The target is a Knr4/Smi1-like domain-containing protein from Pseudomonadota: MWWKSNRIRKQSYLASRRSSAAGNSVVEPIAERPREIAMEYHFTEGQLNGPADISAVDGLSTNLGVALPESYVDFLKRHDGGEGFIGDNYIIFWKAEELADFNREYEVETYAPGIVLFASNGGGEGYGFDTEYSTMPIVRIPFIGMDRKYVISVARDLPDLFVQLADRDE

The starting design is a 63-residue minibinder: LGVPYENLSRRERYRRGDLVYFIIFKRYQPKVSKFIEENEDDDEAIARELAKYEAMVEAEVAQ

Structure prediction before any mutation:
């Protein structure tokens, strides 16, 4: 048995459930946050894909039943998913064409209505937009035992996610 | 898939993890959700229960 794999996934899942002041607080960035300049700069030890197919991007809102934030749609136009590290945090961005299928297969509208998942951390948690708010902030939620009561606020939008994960303690 | 976990690169381990958790969800979600709800105050019991599913599914994926 590979105990390091179990330890990593267990620690990530438990952190998601427990909401700690140090680990789960969304730090409101100052007004001059470099939103558009350096998202990709934070991304290491991995690869962001090339641009999403334009038809997949254009069909996204119809397939999901909701329009996602422009910053994320613009990100997909540059990178149709990918995987790697932001600081010490692993992230797997799903492809535009996969989003509807993943949200359906995880039954997200049943277990966590209003969340739209777009990525995972490889440790049993997903990142999603909370569409119950017009600003659609980014949250983290466990796949196993998925419930809105386990939502952890992470970032206000996608550029902020890169900054928050770059600063985040594991 | 089919490679023992200890022979995977760091990135391959995270990708294996993503698959493992999806399989756990598809097979066990109602049962695990009930267990978590009944044991909300007992993180070690939840961790042990998840570890059982992780071990079973990890072993299958490694084969």
């Amino acid at each position: 048995m590979w105990w390091k794999s179990n330890r990593i996934r267990k620690q990530s899942y438990l952190a998601s459930r427990r909401s700690s002041a140090a680990g789960n607080s969304v730090v409101e960035p100052i007004a001059e946050r470099p939103r558009e300049i350096a998202m990709e700069y934070h991304f290491t030890e991995g690869q962001l894909n090339g641009p999403a197919d334009i038809s997949a991007v254009d069909g996204l809102s119809t397939n999901l039943g909701v329009a996602l934030p422009e910053s994320y749609v613009d990100f997909l136009k540059r990178h149709d998913g990918g995987e790697g590290f932001i600081g010490d945090n692993y992230i797997i961005f799903w492809k535009a064409e996969e989003l509807a299928d993943f949200n359906r297969e995880y039954e997200v509208e049943t277990y966590a209505p209003g969340i739209v998942l777009f990525a995972s951390n490889g440790g049993g948690e997903g990142y999603g937009f909370d569409t119950e708010y017009s600003t659609m902030p980014i949250v983290r939620i466990p796949f196993i035992g998925m419930d809105r009561k386990y939502v952890i606020s992470v970032a206000r939008d996608l550029p902020d996610l890169f900054v928050q994960l770059a600063d985040r303690d594991e | 898939l089919g490679v023992p976990y200890e022979n995977l690169s760091r990135r391959e381990r995270y990708r294996r993890g993503d698959l493992v958790y999806f399989i756990i969800f598809k097979r066990y979600q109602p049962k695990v959700s009930k267990f978590i709800e009944e044991n909300e105050d007992d993180d070690e019991a939840i961790a042990r229960e998840l570890a059982k599913y992780e071990a079973m599914v990890e072993a299958e994926v490694a084969q």

The site combines the target's acidic Glu45, Glu83 and Glu105, its aromatic Phe85, Tyr90, Tyr106 and Tyr111, a glycine-rich loop at Gly122 to Gly124, and a loop bearing Ile144. The binder lays its first helix across these residues, while its second helix reaches Ile144. All structures and effects on binding described here are computed, not measured. Each round makes one mutation in the incumbent, the best design so far, and is judged against it.

Round 1 tests Q29K in the first helix, where the binder's Gln29 rests against the target's Tyr111 and hydrogen bonds to the backbone of Gly145. The variant is predicted to bind worse. Lysine keeps the Tyr111 contact but loses the hydrogen bond, which may need glutamine's amide. Elsewhere, the binder's Arg11 loses its salt bridge to target Glu83, and its Phe25 parts from target Glu107.

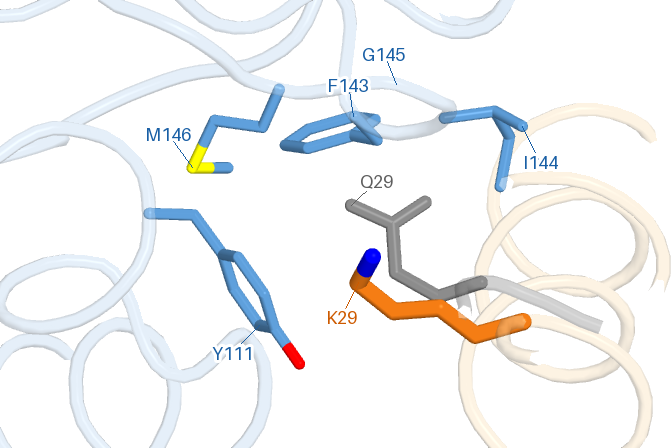
Q29K, with the old side chain in gray, the new one in orange, and target residues including Tyr111 and Gly145 in blue. Each close-up shows one of several predicted models, with close polar atoms joined by dashes; the description keeps to bonds found in a majority of the models.

Round 2 brings R11E to the same helix. The binder's Arg11 pairs with the target's Glu83 and lies against Tyr90. Predicted binding is essentially unchanged, so the incumbent stays. Glu11 touches Glu83 without a salt bridge, and the binder shifts, bringing its Ile36 and Ile46 onto target Trp2. Either the bridge matters little or the new packing offsets its loss.

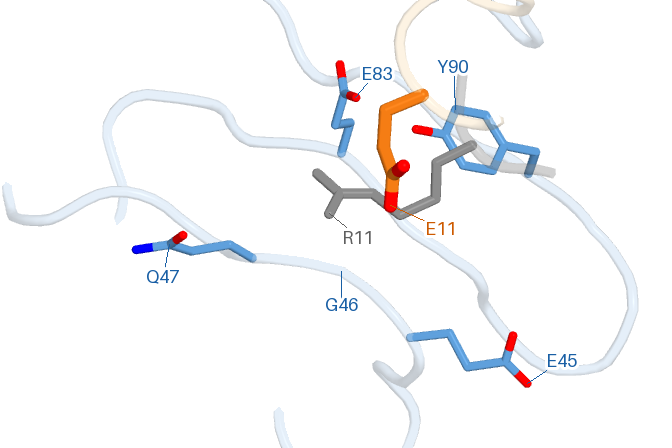
R11E beside the target's Glu45, Glu83 and Tyr90.

In round 3, F25Y adds a hydroxyl to the binder's Phe25, a first-helix residue nestled against the target's Tyr106, Glu107 and Tyr111. It scores below the incumbent. The tyrosine hydrogen bonds to Glu107 and the Tyr106 backbone and trades Tyr111 for Ile144, while the binder's Gln29 loses its bond to target Gly145. The new polar contacts apparently do not repay that disturbance.

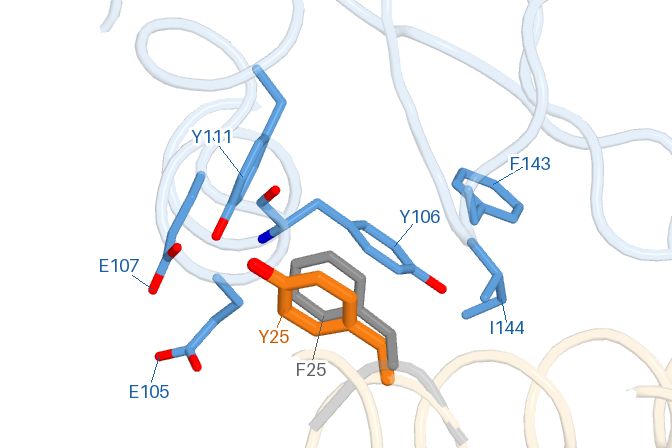
F25Y among the target's Tyr106, Glu107, Tyr111 and Ile144.

Round 4 tries Q29R, replacing the glutamine that links target Tyr111 and the Gly145 backbone. The result is a predicted loss. Arginine both lies against Tyr111 and hydrogen bonds to it, but the Gly145 bond disappears, as does binder Phe25's contact with target Glu107. A bond to the tyrosine seems a poor substitute for one to the loop backbone.

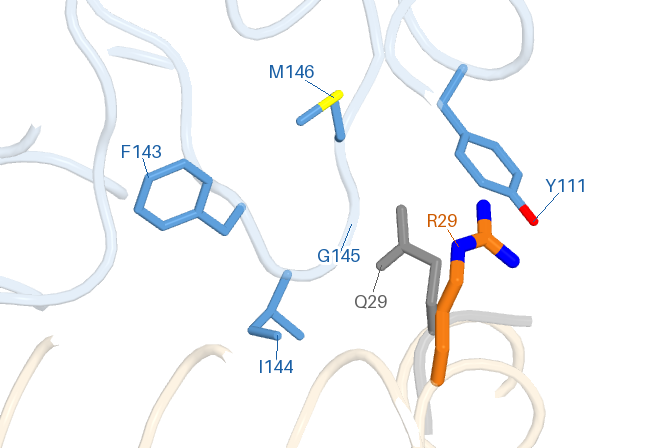
Q29R near the target's Tyr111, Ile144 and Gly145.

Round 5, Q29L, offers a nonpolar side chain to the same glutamine's partners, target Tyr111 and Gly145. Predicted binding is reduced. Leucine still meets Tyr111, but its side chain cannot hydrogen bond, and binder Phe25 again leaves target Glu107. Charged and nonpolar replacements alike lose the Gly145 bond, making that the likeliest cause.

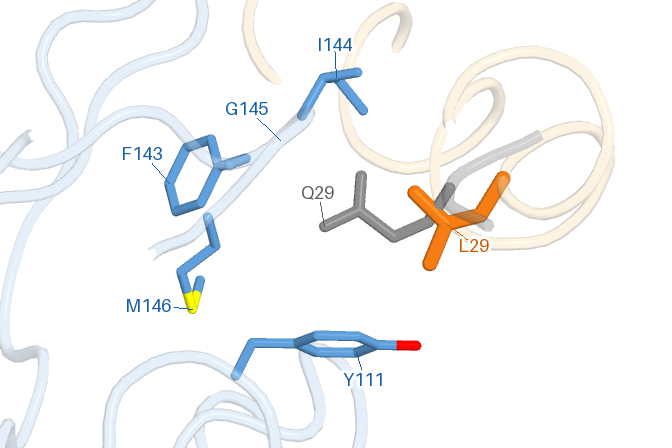
Q29L with the target's Tyr111 and residues Phe143 to Met146.

Round 6 moves to the second helix with L50Y, where the binder's Leu50 leans on the target's Ile144. The mutation is predicted to diminish binding. Tyrosine retains Ile144 and adds target Trp2, so the contacts do not explain the result; the larger, more polar ring may simply fit less well.

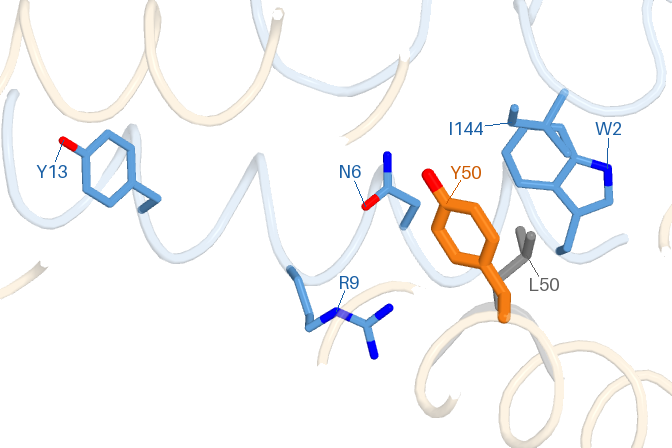
L50Y alongside the target's Trp2, Asn6 and Ile144.

Round 7 tests Y5I in a binder loop, where Tyr5 has no lasting contact with the target. The variant scores level with the incumbent and is not kept. Isoleucine finds no partner either, as expected for a position outside the interface.

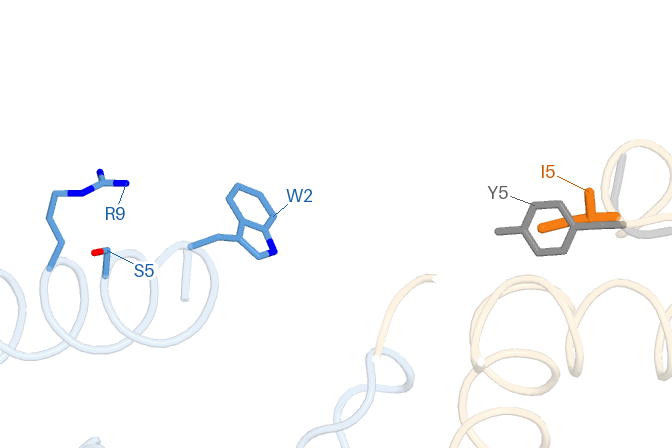
Y5I with the target's Trp2, Ser5 and Arg9.

In round 8, R11S shortens the binder arginine that touches target Glu83 and Tyr90. Predicted binding holds about steady. Serine keeps only the Tyr90 contact. Taken with R11E, this suggests that the salt bridge is dispensable, perhaps because the binder's Arg15 also pairs with Glu83.

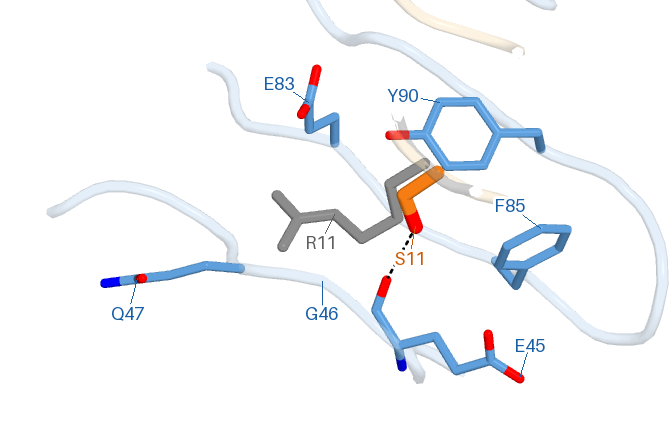
R11S near the target's Glu83, Phe85 and Tyr90.

Round 9 makes E6D at the binder's Glu6, a loop residue without a stable target partner. There is no clear predicted change. Aspartate preserves the charge and likewise stays unengaged, and a new contact between binder Tyr21 and target Trp2 brings no evident benefit.

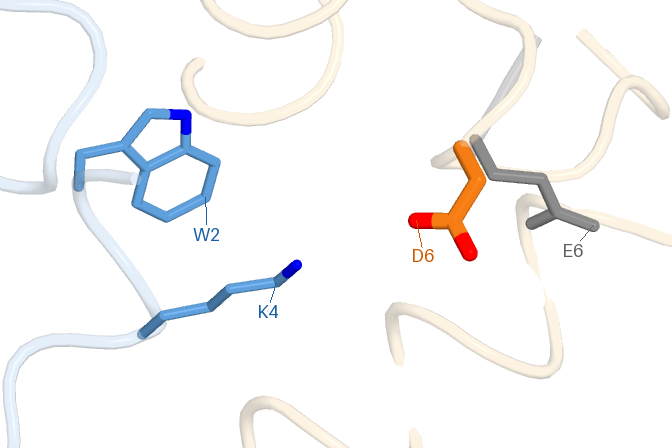
E6D with the target's Trp2 and Lys4.

Round 10 tries F25L, replacing the binder ring that sits against target Tyr106, Glu107 and Tyr111. It scores far below the incumbent. Leucine touches Tyr106 and Ile144, and the binder settles differently. Its Gln29 loses the bond to Gly145, its Arg11 loses the bridge to Glu83, and its Asp18 leaves target Ile92 while gaining a bond to the Gly122 backbone. This wider rearrangement may account for the size of the loss.

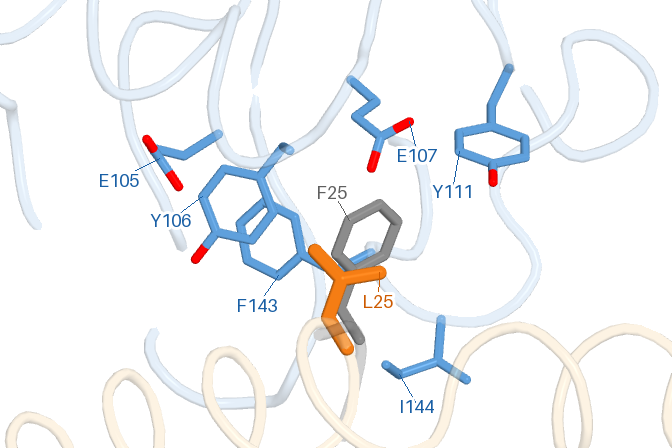
F25L among the target's Tyr106, Tyr111 and Ile144.

Round 11 tests R10W early in the first helix, where the binder's Arg10 forms a salt bridge with the target's Glu45 and lies on Phe85. Predicted binding is about the same, and the starting design remains the incumbent. Tryptophan spreads over target Tyr13, Glu45, Phe85 and Tyr90. Its broader packing may just balance the salt bridges lost here and at binder Arg11.

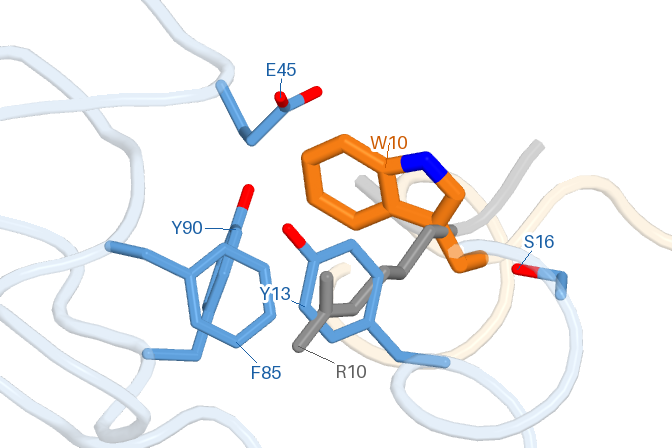
R10W beside the target's Tyr13, Glu45, Phe85 and Tyr90.

Round 12 makes S33R farther along that helix, where the binder's Ser33 only grazes the target's Gly145. The variant is predicted to bind better and becomes the incumbent. With a shift in the binder's placement, arginine lies against target Tyr111, hydrogen bonds to the Met146 backbone and forms a salt bridge with Asp147. The gain plausibly comes from reaching partners too distant for serine.

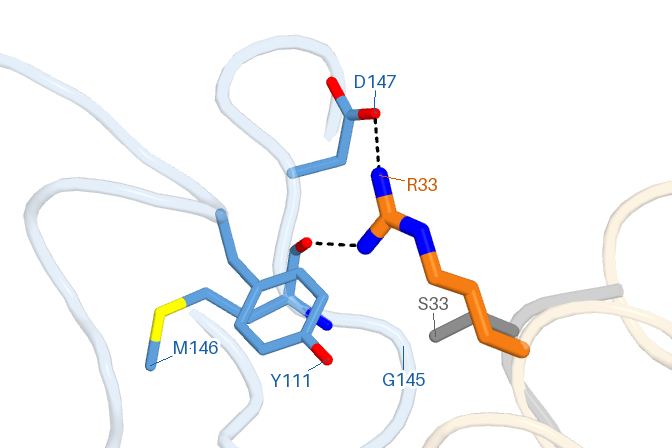
S33R with the target's Tyr111, Gly145, Met146 and Asp147.

Round 13 adds Y5W to the design carrying Arg33, whose loop residue Tyr5 still has no firm target contact. It scores about even with the incumbent and is set aside. Both Trp5 and the binder's Val20 now touch target Ile8, but this peripheral packing appears to be worth little.

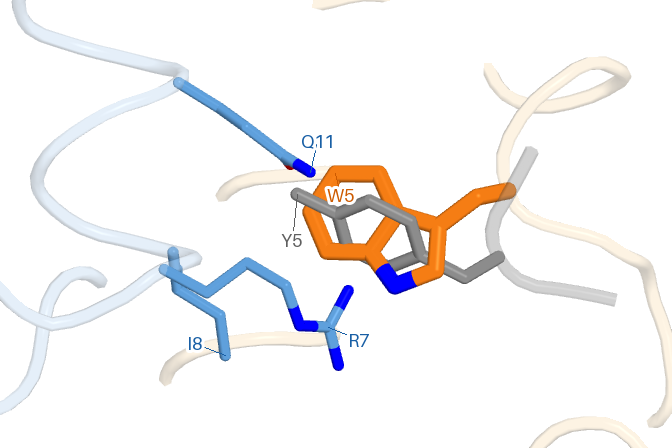
Y5W near the target's Arg7, Ile8 and Gln11.

In round 14, R33Y replaces the binder arginine that engages target Tyr111, Met146 and Asp147. Predicted binding is effectively unchanged, and Arg33 stays. Tyrosine rests against Tyr111, Gly145 and Asp147 and hydrogen bonds to the aspartate. Reach and a polar contact with Asp147 therefore seem more important than positive charge.

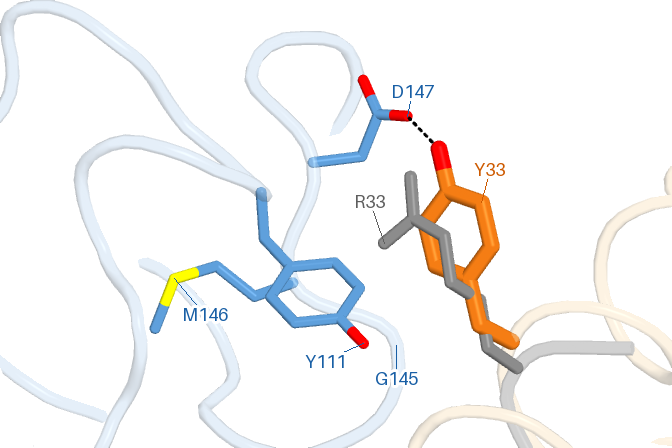
R33Y beside the target's Tyr111, Gly145 and Asp147.

Round 15 tests G17M within the first helix, where the binder's Gly17 just brushes the target's Ile8 and Gly122. The mutation is predicted to boost binding, making S33R+G17M the incumbent. Methionine itself only skims Gly122, although the neighboring binder Asp18 now settles against that residue. The contacts explain little of the gain. One possibility is a steadier helix, since methionine favors helical structure far more than glycine does.

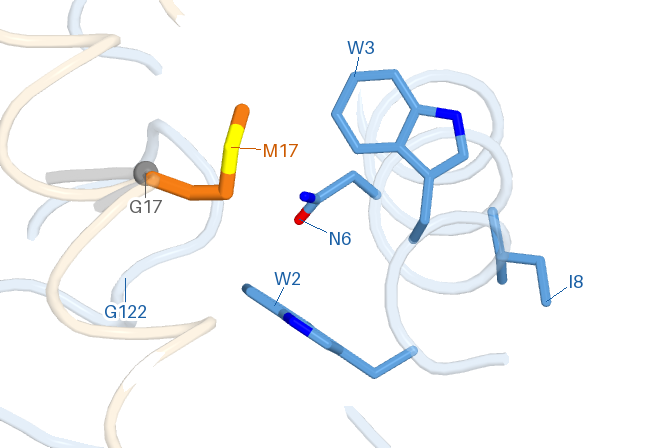
G17M with the target's Asn6, Ile8 and Gly122.

Round 16 tries Y5W on this incumbent, where binder Tyr5 again lacks a consistent partner. The two designs score alike, and tyrosine is retained. This time tryptophan makes no lasting contact. Binder Arg11 picks up target Phe85, while Asp18 loses its packing against target Gly122, which casts doubt on that contact as the source of the G17M gain.

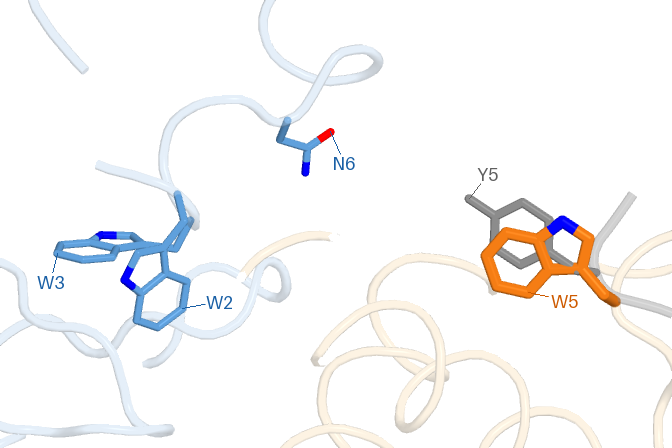
Y5W with the target's Trp2, Trp3 and Asn6.

Round 17 makes R13Q at the binder's Arg13, which sits in the first helix without steadily touching the target. The predicted effect is neutral, and the mutation is not carried forward. Glutamine is equally unengaged, suggesting that this charge contributes little to the interface.

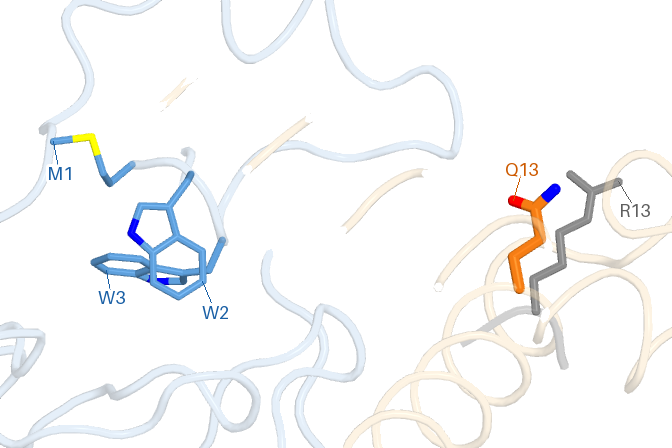
R13Q with the target's Met1, Trp2 and Trp3.

Round 18 tests F25V, with the binder's Phe25 now lying against target Tyr106 and Tyr111. The variant scores on a par with the incumbent, which stays. Valine contacts target Tyr106, Phe143 and Ile144, while binder Tyr21 gains packing against Ile144 and binder Lys26 against Glu105. Unlike tyrosine and leucine, valine leaves Gln29's bond to Gly145 intact, which may explain why it is tolerated. However, only valine is tested with Arg33 and Met17 present, so side chain and background cannot be separated.

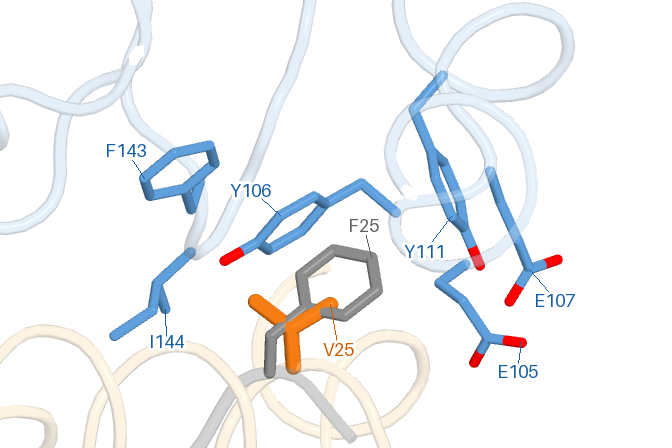
F25V among the target's Tyr106, Tyr111, Phe143 and Ile144.

The best design overall is S33R+G17M, predicted to bind far better than the start and with a confidently modelled interface: LGVPYENLSRRERYRRMDLVYFIIFKRYQPKVRKFIEENEDDDEAIARELAKYEAMVEAEVAQ

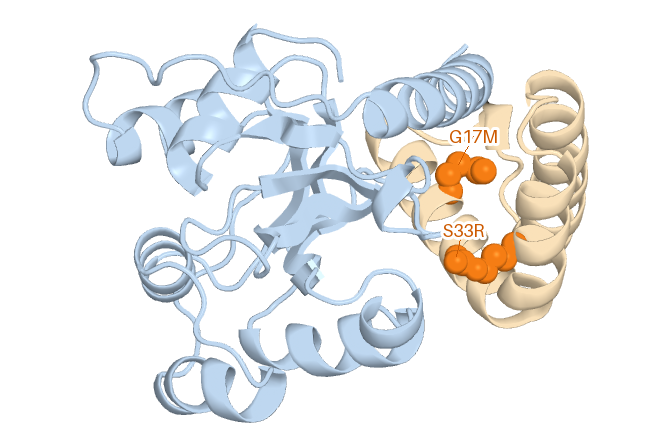
The final complex, with the target in pale blue, the binder in pale orange, and the side chains from S33R+G17M as orange spheres.

The predictions favor a long helix with a firm hold on the target's Tyr111 and its loop from Phe143 to Asp147. Binder position 29 does best with glutamine, whose amide can bond to that loop's backbone; lysine, arginine and leucine all reduce predicted binding. Position 33 prefers a long side chain with a polar tip, arginine or tyrosine, that reaches Tyr111 and Asp147. Position 25 suits a nonpolar residue that leaves Gln29 undisturbed: phenylalanine, or valine in the final background, whereas tyrosine and especially leucine are costly in the starting one. Methionine is favored over glycine at position 17, and leucine over tyrosine at position 50, against target Ile144.

The binder's Tyr14, Arg15, Asp18, Tyr21, Phe22, Ile24, Lys26, Val32 and Glu40 also line the modelled interface, but their preferences are untested. Positions 5, 6, 10, 11 and 13 accept the substitutions tried without a predicted gain. Above all, the predictions argue against trading the hydrogen bond from binder Gln29 to target Gly145 for extra contacts nearby.